The target is the VCBS repeat-containing protein from Gemmobacter, possibly just one domain of it.

Target sequence: MRLLLPAALLIAATPLAAQDLQPLDPLPEAVLAILSQAEAPEFVLGWQSDLDGDGDADLLTQAAYAEGGGNTAVLRQMVLRREGESWTVWQEFVAPDGIKSARLDTTAAGRELVLTVFSYQPDDPHCCPSGTSEMRLPLK

Starting nanobody, numbered sequentially along the chain: QVQLVESGGGLVQVGGSLRLSCVVSGSFFSYNKMGWYRQAPGKRREMVADISGSGSTNYAGSVKGRFTISRDNAKKTSYLQMNNVKPEDTGVYYCRLAGPQDYWGQGTQVTVSS

This is the structural model for those sequences.
């Protein structure tokens, strides 16, 4: 009796390129204006890379807002595309516990942000998640 | 690492003036909100003033018109100008920087005497 059929080999798509996004401080004034439009954030973080392949650096941002005043802050994340001297919001999304780092993976199928995001473990204090996980964001 | 160092505290007479400084060291983003808090003996720590990265300010009612917060983003420094001080202003003054976690200085003592 011959065992002739191997299990179907899953061929993982290998990225053609991968590039870490680099922290940026300060953010451009126009970007800060976008992030402050409804309310001034408690803090902002930014990372840069050429996300759309046009040769200009684009931005991933994370801002914290007090929303409603209370003891809670809400994180909001954006991907912004640079267009000359202006910026356009490309995508908005939520990583509620925050982004630690990011990279851009480029494959034949397209570009994808790979985010290392914080995650709370049991008994972590609210200030300080001790775990991480990965979140993938296709760039449309 | 982010560290905050307050300075400028000390003894001041009622009606006098004092300027506190807070210098941020380490790698951190310059658009983050900075603030001053104080704690008198036997009381909870309370907000005194804060200032956003864009310069917008808030004050506690008890200090409005007497205290002025400012910042110098190039020096990563926050200032609290305390004018017309009252005995009620006695306490330990703490600098705060907003971030992924709260950052606090060790505090500087302000004592208002007659």
């Amino acid at each position: 009796m011959r065992l002739l059929l191997p299990a179907a080999l899953l061929i993982a798509a290998t990225p053609l390129a991968a590039q870490d996004l680099q922290p940026l401080d300060p953010l451009p004034e126009a970007v800060l204006a976008i992030l402050s439009q409804a309310e001034a954030p408690e803090f902002v973080l930014g990372w840069q890379s050429d996300l759309d392949g046009d040769g200009d650096a684009d931005l991933l941002t994370q801002a914290a807002y007090a929303e409603g005043g209370g003891n809670t802050a809400v994180l909001r994340q954006m991907v912004l595309r640079r267009e000359g001297e202006s910026w356009t919001v490309w995508q908005e999304f939520v990583a509620p516990d925050g982004i630690k780092s990011a990279r851009l993976d480029t494959t034949a199928a397209g570009r994808e942000l790979v985010l290392t995001v914080f995650s709370y473990q049991p008994d972590d204090p609210h200030c300080c998640p001790s775990g991480t996980s990965e979140m993938r964001l296709p760039l449309k | 690492q982010v560290q905050l160092v307050e300075s400028g505290g000390g003894l001041v007479q009622v009606g006098g003036s004092l300027r506190l400084s807070c210098v941020v060291s380490g790698s951190f983003f310059s658009y983050n909100k900075m603030g001053w808090y104080r704690q008198a003996p036997g009381k909870r720590r309370e907000m005194v003033a804060d200032i956003s990265g864009s310069g917008s300010t808030n004050y506690a009612g008890s200090v409005k018109g007497r205290f002025t917060i400012s910042r110098d983003n190039a020096k990563k420094t926050s200032y609290l100008q305390m004018n017309n001080v009252k005995p009620e202003d006695t306490g330990v003054y703490y600098c705060r920087l907003a971030g992924p976690q709260d950052y606090w200085g060790q505090g500087t003592q302000v004592t208002v005497s007659s």

Every structure and outcome here is a computed prediction, with no binding measurements behind it.

Problem: What happens when the binder's CDR1 loop takes Phe28Gly and Tyr31Arg?

Solution: The mutant ranks lower than the starting design. Phe28 only grazes the target's Asp25, but Tyr31 lies against target residues Leu32, Pro41 and Val44 and hydrogen-bonds to Ser36. Arginine may suit that largely nonpolar patch poorly, though the mutant cannot be placed reliably and either mutation could be responsible.

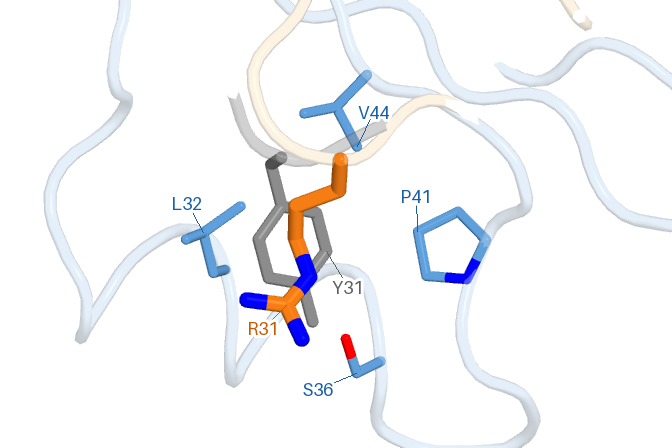
Tyr31Arg near Leu32, Ser36, Pro41 and Val44, with the old side chain gray, the new one orange and target residues blue. In every panel, a dashed line is a polar contact in that particular model; only those that persist from model to model count as bonds in the text.

Problem: How does Ser30Asp, also in CDR1, fare?

Solution: It ranks lower, and its position on the target is uncertain. Ser30 hydrogen-bonds to the target's Asp25 through both backbone and side chain. Aspartate would replace a hydroxyl donor with a negative charge beside another negative charge, a plausible cause.

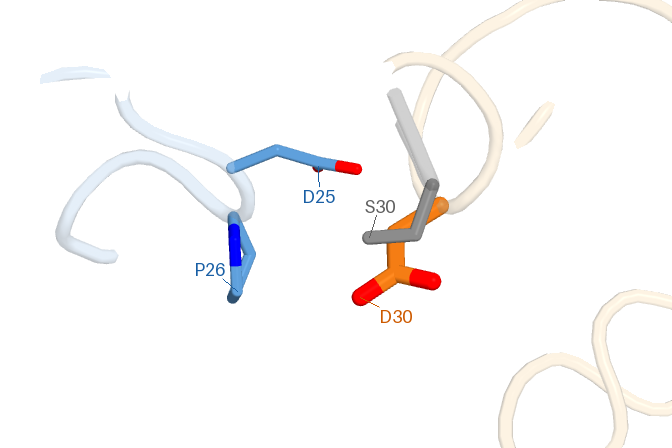
Ser30Asp with target residues Asp25 and Pro26.

Problem: What about Phe28His together with Phe29Ile?

Solution: This pair ranks below the starting design. The binder's Phe29 rests against the target's Asp25 and Leu45, and isoleucine keeps the hydrophobicity without the flat ring. No dependable binding mode emerges to separate that change from the more polar histidine at 28.

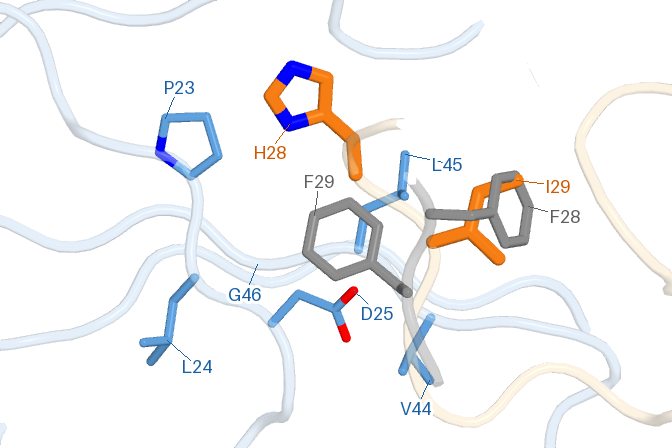
Phe28His and Phe29Ile near the target's Pro23, Asp25 and Leu45.

Problem: How does Phe28Arg do alongside Pro100Leu in CDR3?

Solution: The ranking falls, with no clear placement for the mutant. The binder's Pro100 sits against the target's Phe43. Leucine could alter that fit and loosen the loop, while arginine adds a charge at 28, so the cause stays open.

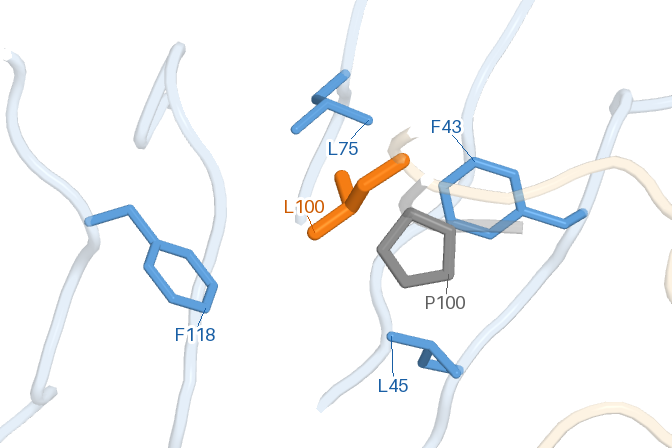
Pro100Leu with target residues Phe43, Leu45, Leu75 and Phe118.

Problem: What does Tyr31Met do on its own?

Solution: It ranks lower, so the starting design remains the best design so far. Methionine is nonpolar but lacks the hydroxyl that tyrosine offers the target's Ser36. The complex is too uncertain to read, but hydrophobicity alone appears insufficient here.

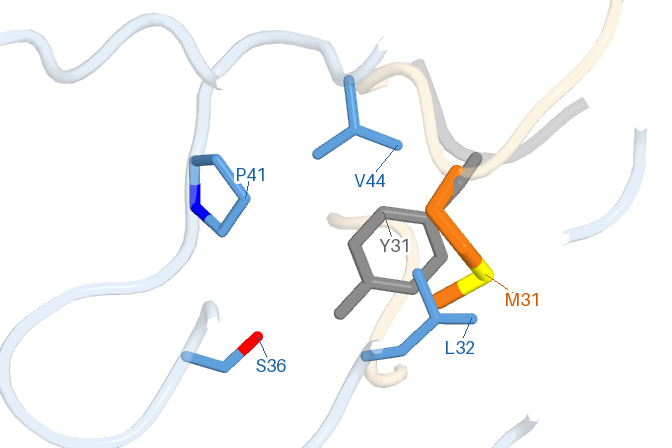
Tyr31Met among the target's Leu32, Ser36, Pro41 and Val44.

Problem: Where does Tyr31Asn with Gln101Asn in CDR3 land?

Solution: It ranks far higher and becomes the best design so far, carrying both mutations forward. Asn31 gives up the target's Ser36 and Pro41 but keeps touching Leu32. It also hydrogen-bonds to the backbone of the target's Leu27 and pairs backbone to backbone with Val44.

Nearby, the binder's Ser27 gains contact with the target's Pro23, and Phe28 with Pro23 and Leu45. The binder's Phe29 leaves Leu45, and Asn32 loses its hydrogen bond to the Val44 backbone. Asn101, like the glutamine before it, only brushes the region around the target's Cys127 and Cys128. A reseated CDR1 is the likelier explanation, although neither mutation is tested alone.

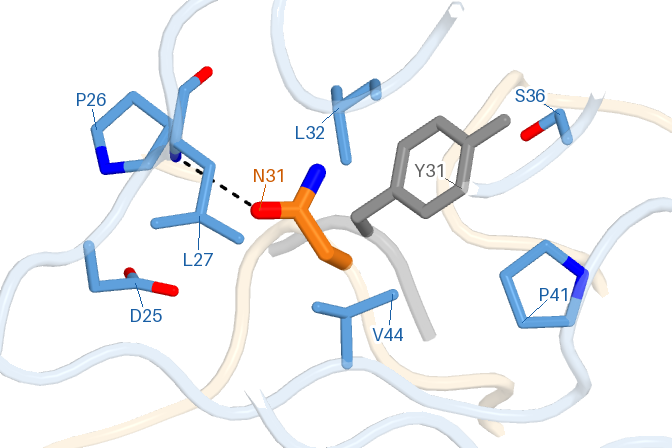
Tyr31Asn with target residues Leu27, Leu32, Ser36, Pro41 and Val44.

Problem: What follows from Ser30Val plus Gly99Ser in CDR3?

Solution: The mutant ranks far lower than the best design so far and cannot be positioned with confidence. Ser30 bonds to the target's Asp25 and touches Pro26, while Gly99 just skims Phe43. Valine, like aspartate, lacks serine's hydroxyl, though a side chain at 99 may also strain CDR3.

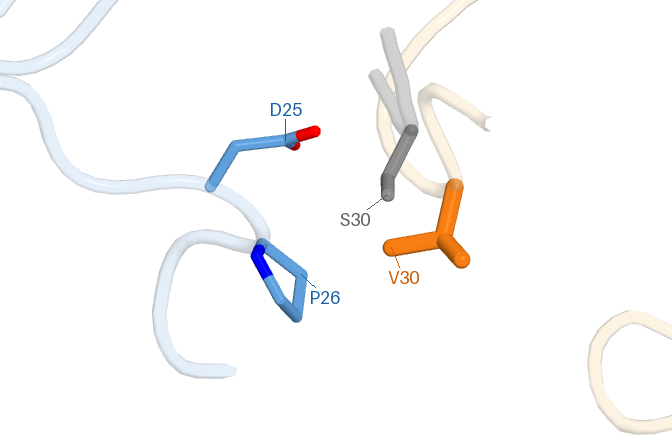
Ser30Val beside the target's Asp25 and Pro26.

Problem: How do Phe29Tyr and Pro100Tyr perform together?

Solution: They rank much lower, without a trustworthy complex. The binder's Phe29 now hydrogen-bonds to the target's Asp25 through its backbone, which tyrosine could also do. Pro100 nestles among the target's Phe43, Leu45 and Phe118, so crowding there is a reasonable but unproven suspect.

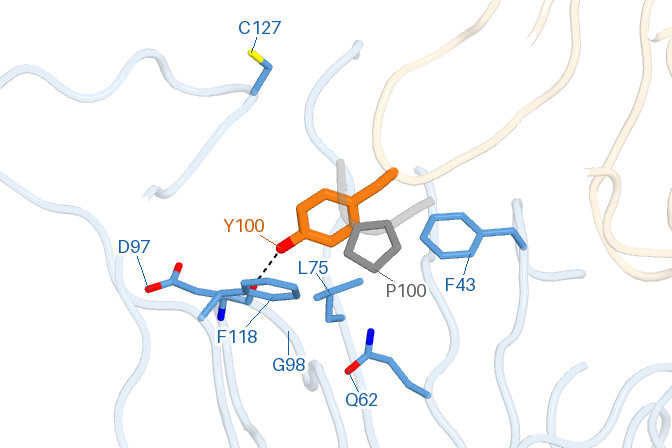
Pro100Tyr near target residues Phe43, Gln62, Leu75 and Phe118.

Problem: What is the effect of Asn31Ser?

Solution: The ranking drops sharply. Ser31 touches the target's Val44 but loses the hydrogen bonds to Leu27 and Val44 and the contact with Leu32. The binder's Ser27 and Phe28 also let go of Pro23, and Phe28 of Leu45. A new salt bridge from the binder's Arg96 to the target's Glu42 does not compensate. This single change suggests that asparagine's reach and amide group help seat the loop, and that smallness is not enough.

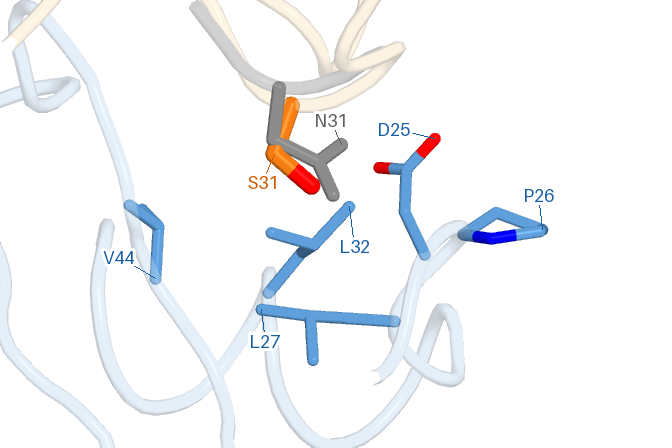
Asn31Ser with the target's Leu27, Leu32 and Val44.

Problem: What comes of Asn31Tyr combined with Gly99Ala?

Solution: This mutant ranks far lower, and its binding mode is unresolved. Restoring tyrosine removes the amide that probably anchors CDR1 to the target's Leu27. Alanine at 99, close to the target's Phe43, may contribute too.

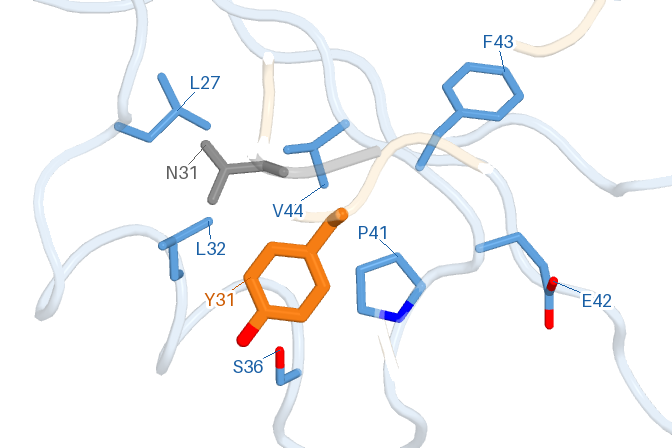
Asn31Tyr near target residues Leu27, Leu32, Ser36 and Val44.

Problem: How does Asn32Ser in CDR1 compare?

Solution: It ranks far higher and takes over as the best design so far. Ser32 touches the target's Phe43 just as asparagine does, and the binder's Asn31 gains packing against the target's Val44. The smaller side chain may let the loop settle closer, but such a modest contact change does not fully explain so large a gain.

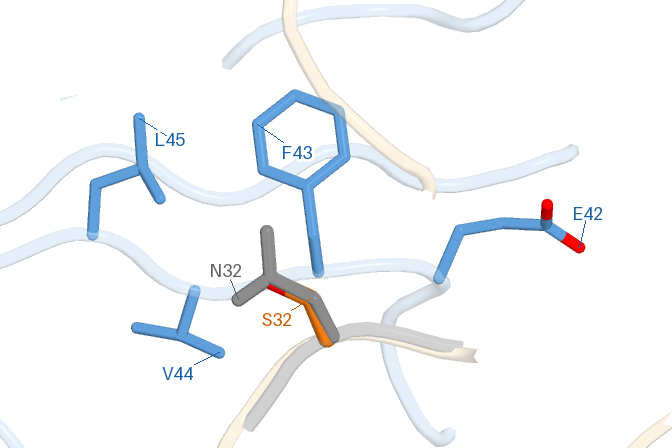
Ser replacing Asn at binder position 32, beside the target's Glu42, Phe43, Val44 and Leu45.

Problem: What do Ser32His and Lys33His do as a pair?

Solution: They rank far below the best design so far, with no reliable placement. The binder's Lys33 forms a salt bridge and a backbone-to-backbone hydrogen bond with the target's Glu42. Histidine is shorter and mostly neutral, so it would probably lose the salt bridge, while a ring at 32 may crowd the target's Phe43.

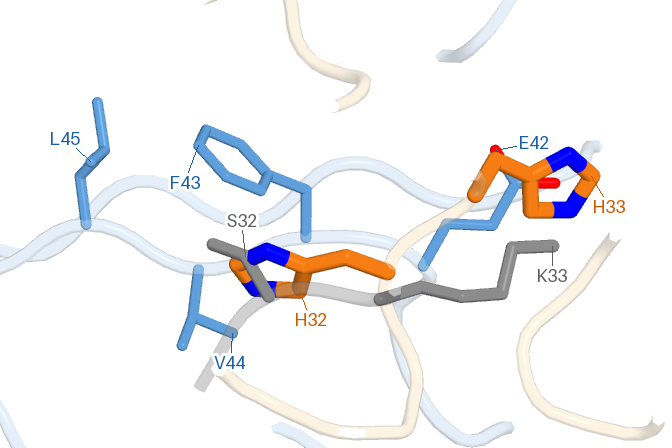
Ser32His and Lys33His along target residues Glu42 to Leu45.

Problem: Where does Phe29His with Ala98Val in CDR3 rank?

Solution: Much lower, and the model cannot settle on a complex. Ala98 lies against the target's Phe43, where branched valine may not fit. The binder's Phe29 meets the target's Asp25 through its backbone, so the contacts say little about histidine's role.

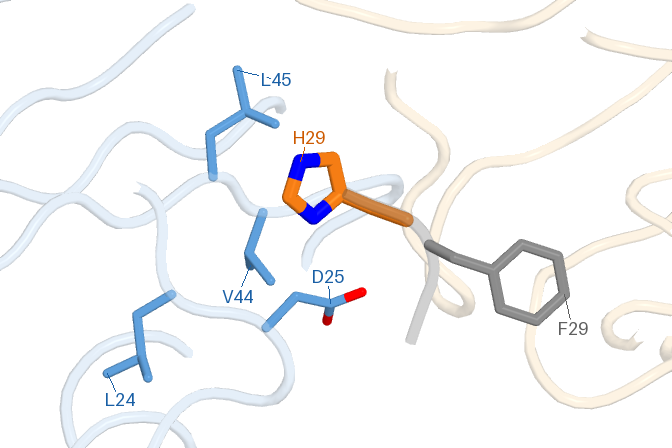
Phe29His near the target's Leu24, Asp25, Val44 and Leu45.

Problem: What happens with Phe28Ile and Ser32Trp?

Solution: The mutant ranks far lower. Phe28 spreads across the target's Pro23, Leu45, Gly46 and Trp47, whereas Ile28 only grazes Asp25 and Leu45. Trp32 keeps contact with the target's Phe43, reaches Leu45 and hydrogen-bonds to the Val44 backbone. However, the binder's Asn31 loses its backbone pairing with Val44, Ser27 leaves Pro23, and Ala98 shifts from Phe43 to Glu42. Together, the mutations appear to unseat CDR1.

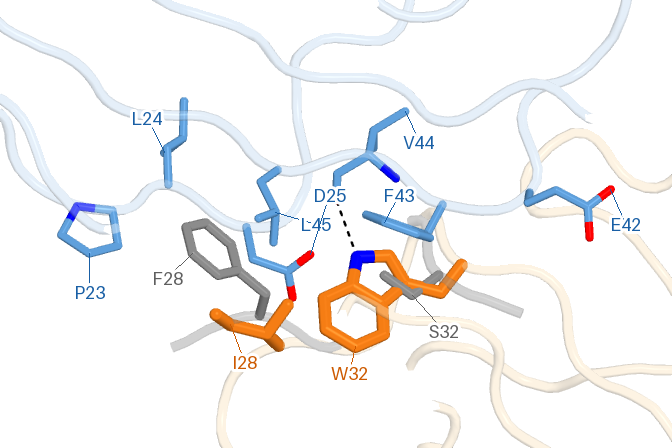
Phe28Ile and Ser32Trp with target residues Pro23, Asp25, Phe43, Val44 and Leu45.

Problem: How do Ser27Ile and Phe28His, both in CDR1, fare?

Solution: They rank much lower, leaving the mutant's position in doubt. Isoleucine adds bulk where Ser27 meets the target's Pro23. Histidine puts a polar ring where Phe28 covers a mostly hydrophobic surface. Either could disturb the fit.

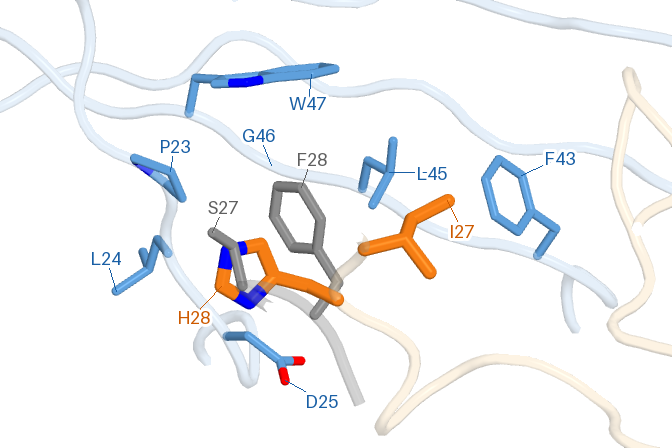
Ser27Ile and Phe28His near the target's Pro23, Leu45, Gly46 and Trp47.

The best design overall carries Tyr31Asn, Asn32Ser and Gln101Asn. It ranks far higher than the start, and its interface is predicted with confidence.

Final sequence: QVQLVESGGGLVQVGGSLRLSCVVSGSFFSNSKMGWYRQAPGKRREMVADISGSGSTNYAGSVKGRFTISRDNAKKTSYLQMNNVKPEDTGVYYCRLAGPNDYWGQGTQVTVSS

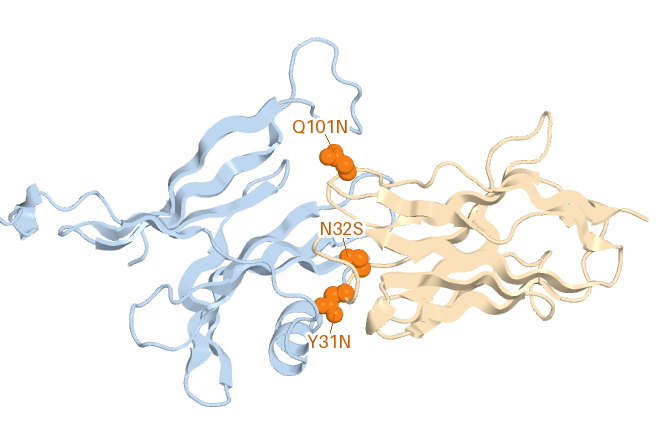
The final complex, with the target pale blue, the binder pale orange and side chains that differ from the start as orange spheres.

The predictions favor a binder whose CDR1 fits closely between the target's Pro23–Leu27 loop and its Glu42–Trp47 strand. Single mutations give the clearest guidance: asparagine at 31 to bond with the target's Leu27 and Val44 backbones, a small serine at 32 against Phe43, and serine rather than an acid at 30, facing Asp25.

Contacts and paired mutations give more tentative support to the rest. They favor serine at 27 beside the target's Pro23, phenylalanine at 28 over Leu45 and Trp47, phenylalanine retained at 29, and a positive lysine at 33 for Glu42. In CDR3, they favor compact Ala98, Gly99 and Pro100 around the target's Phe43. Avoid extra bulk at 32 and 98–100, and avoid trading the loop's backbone hydrogen bonds for larger side chains.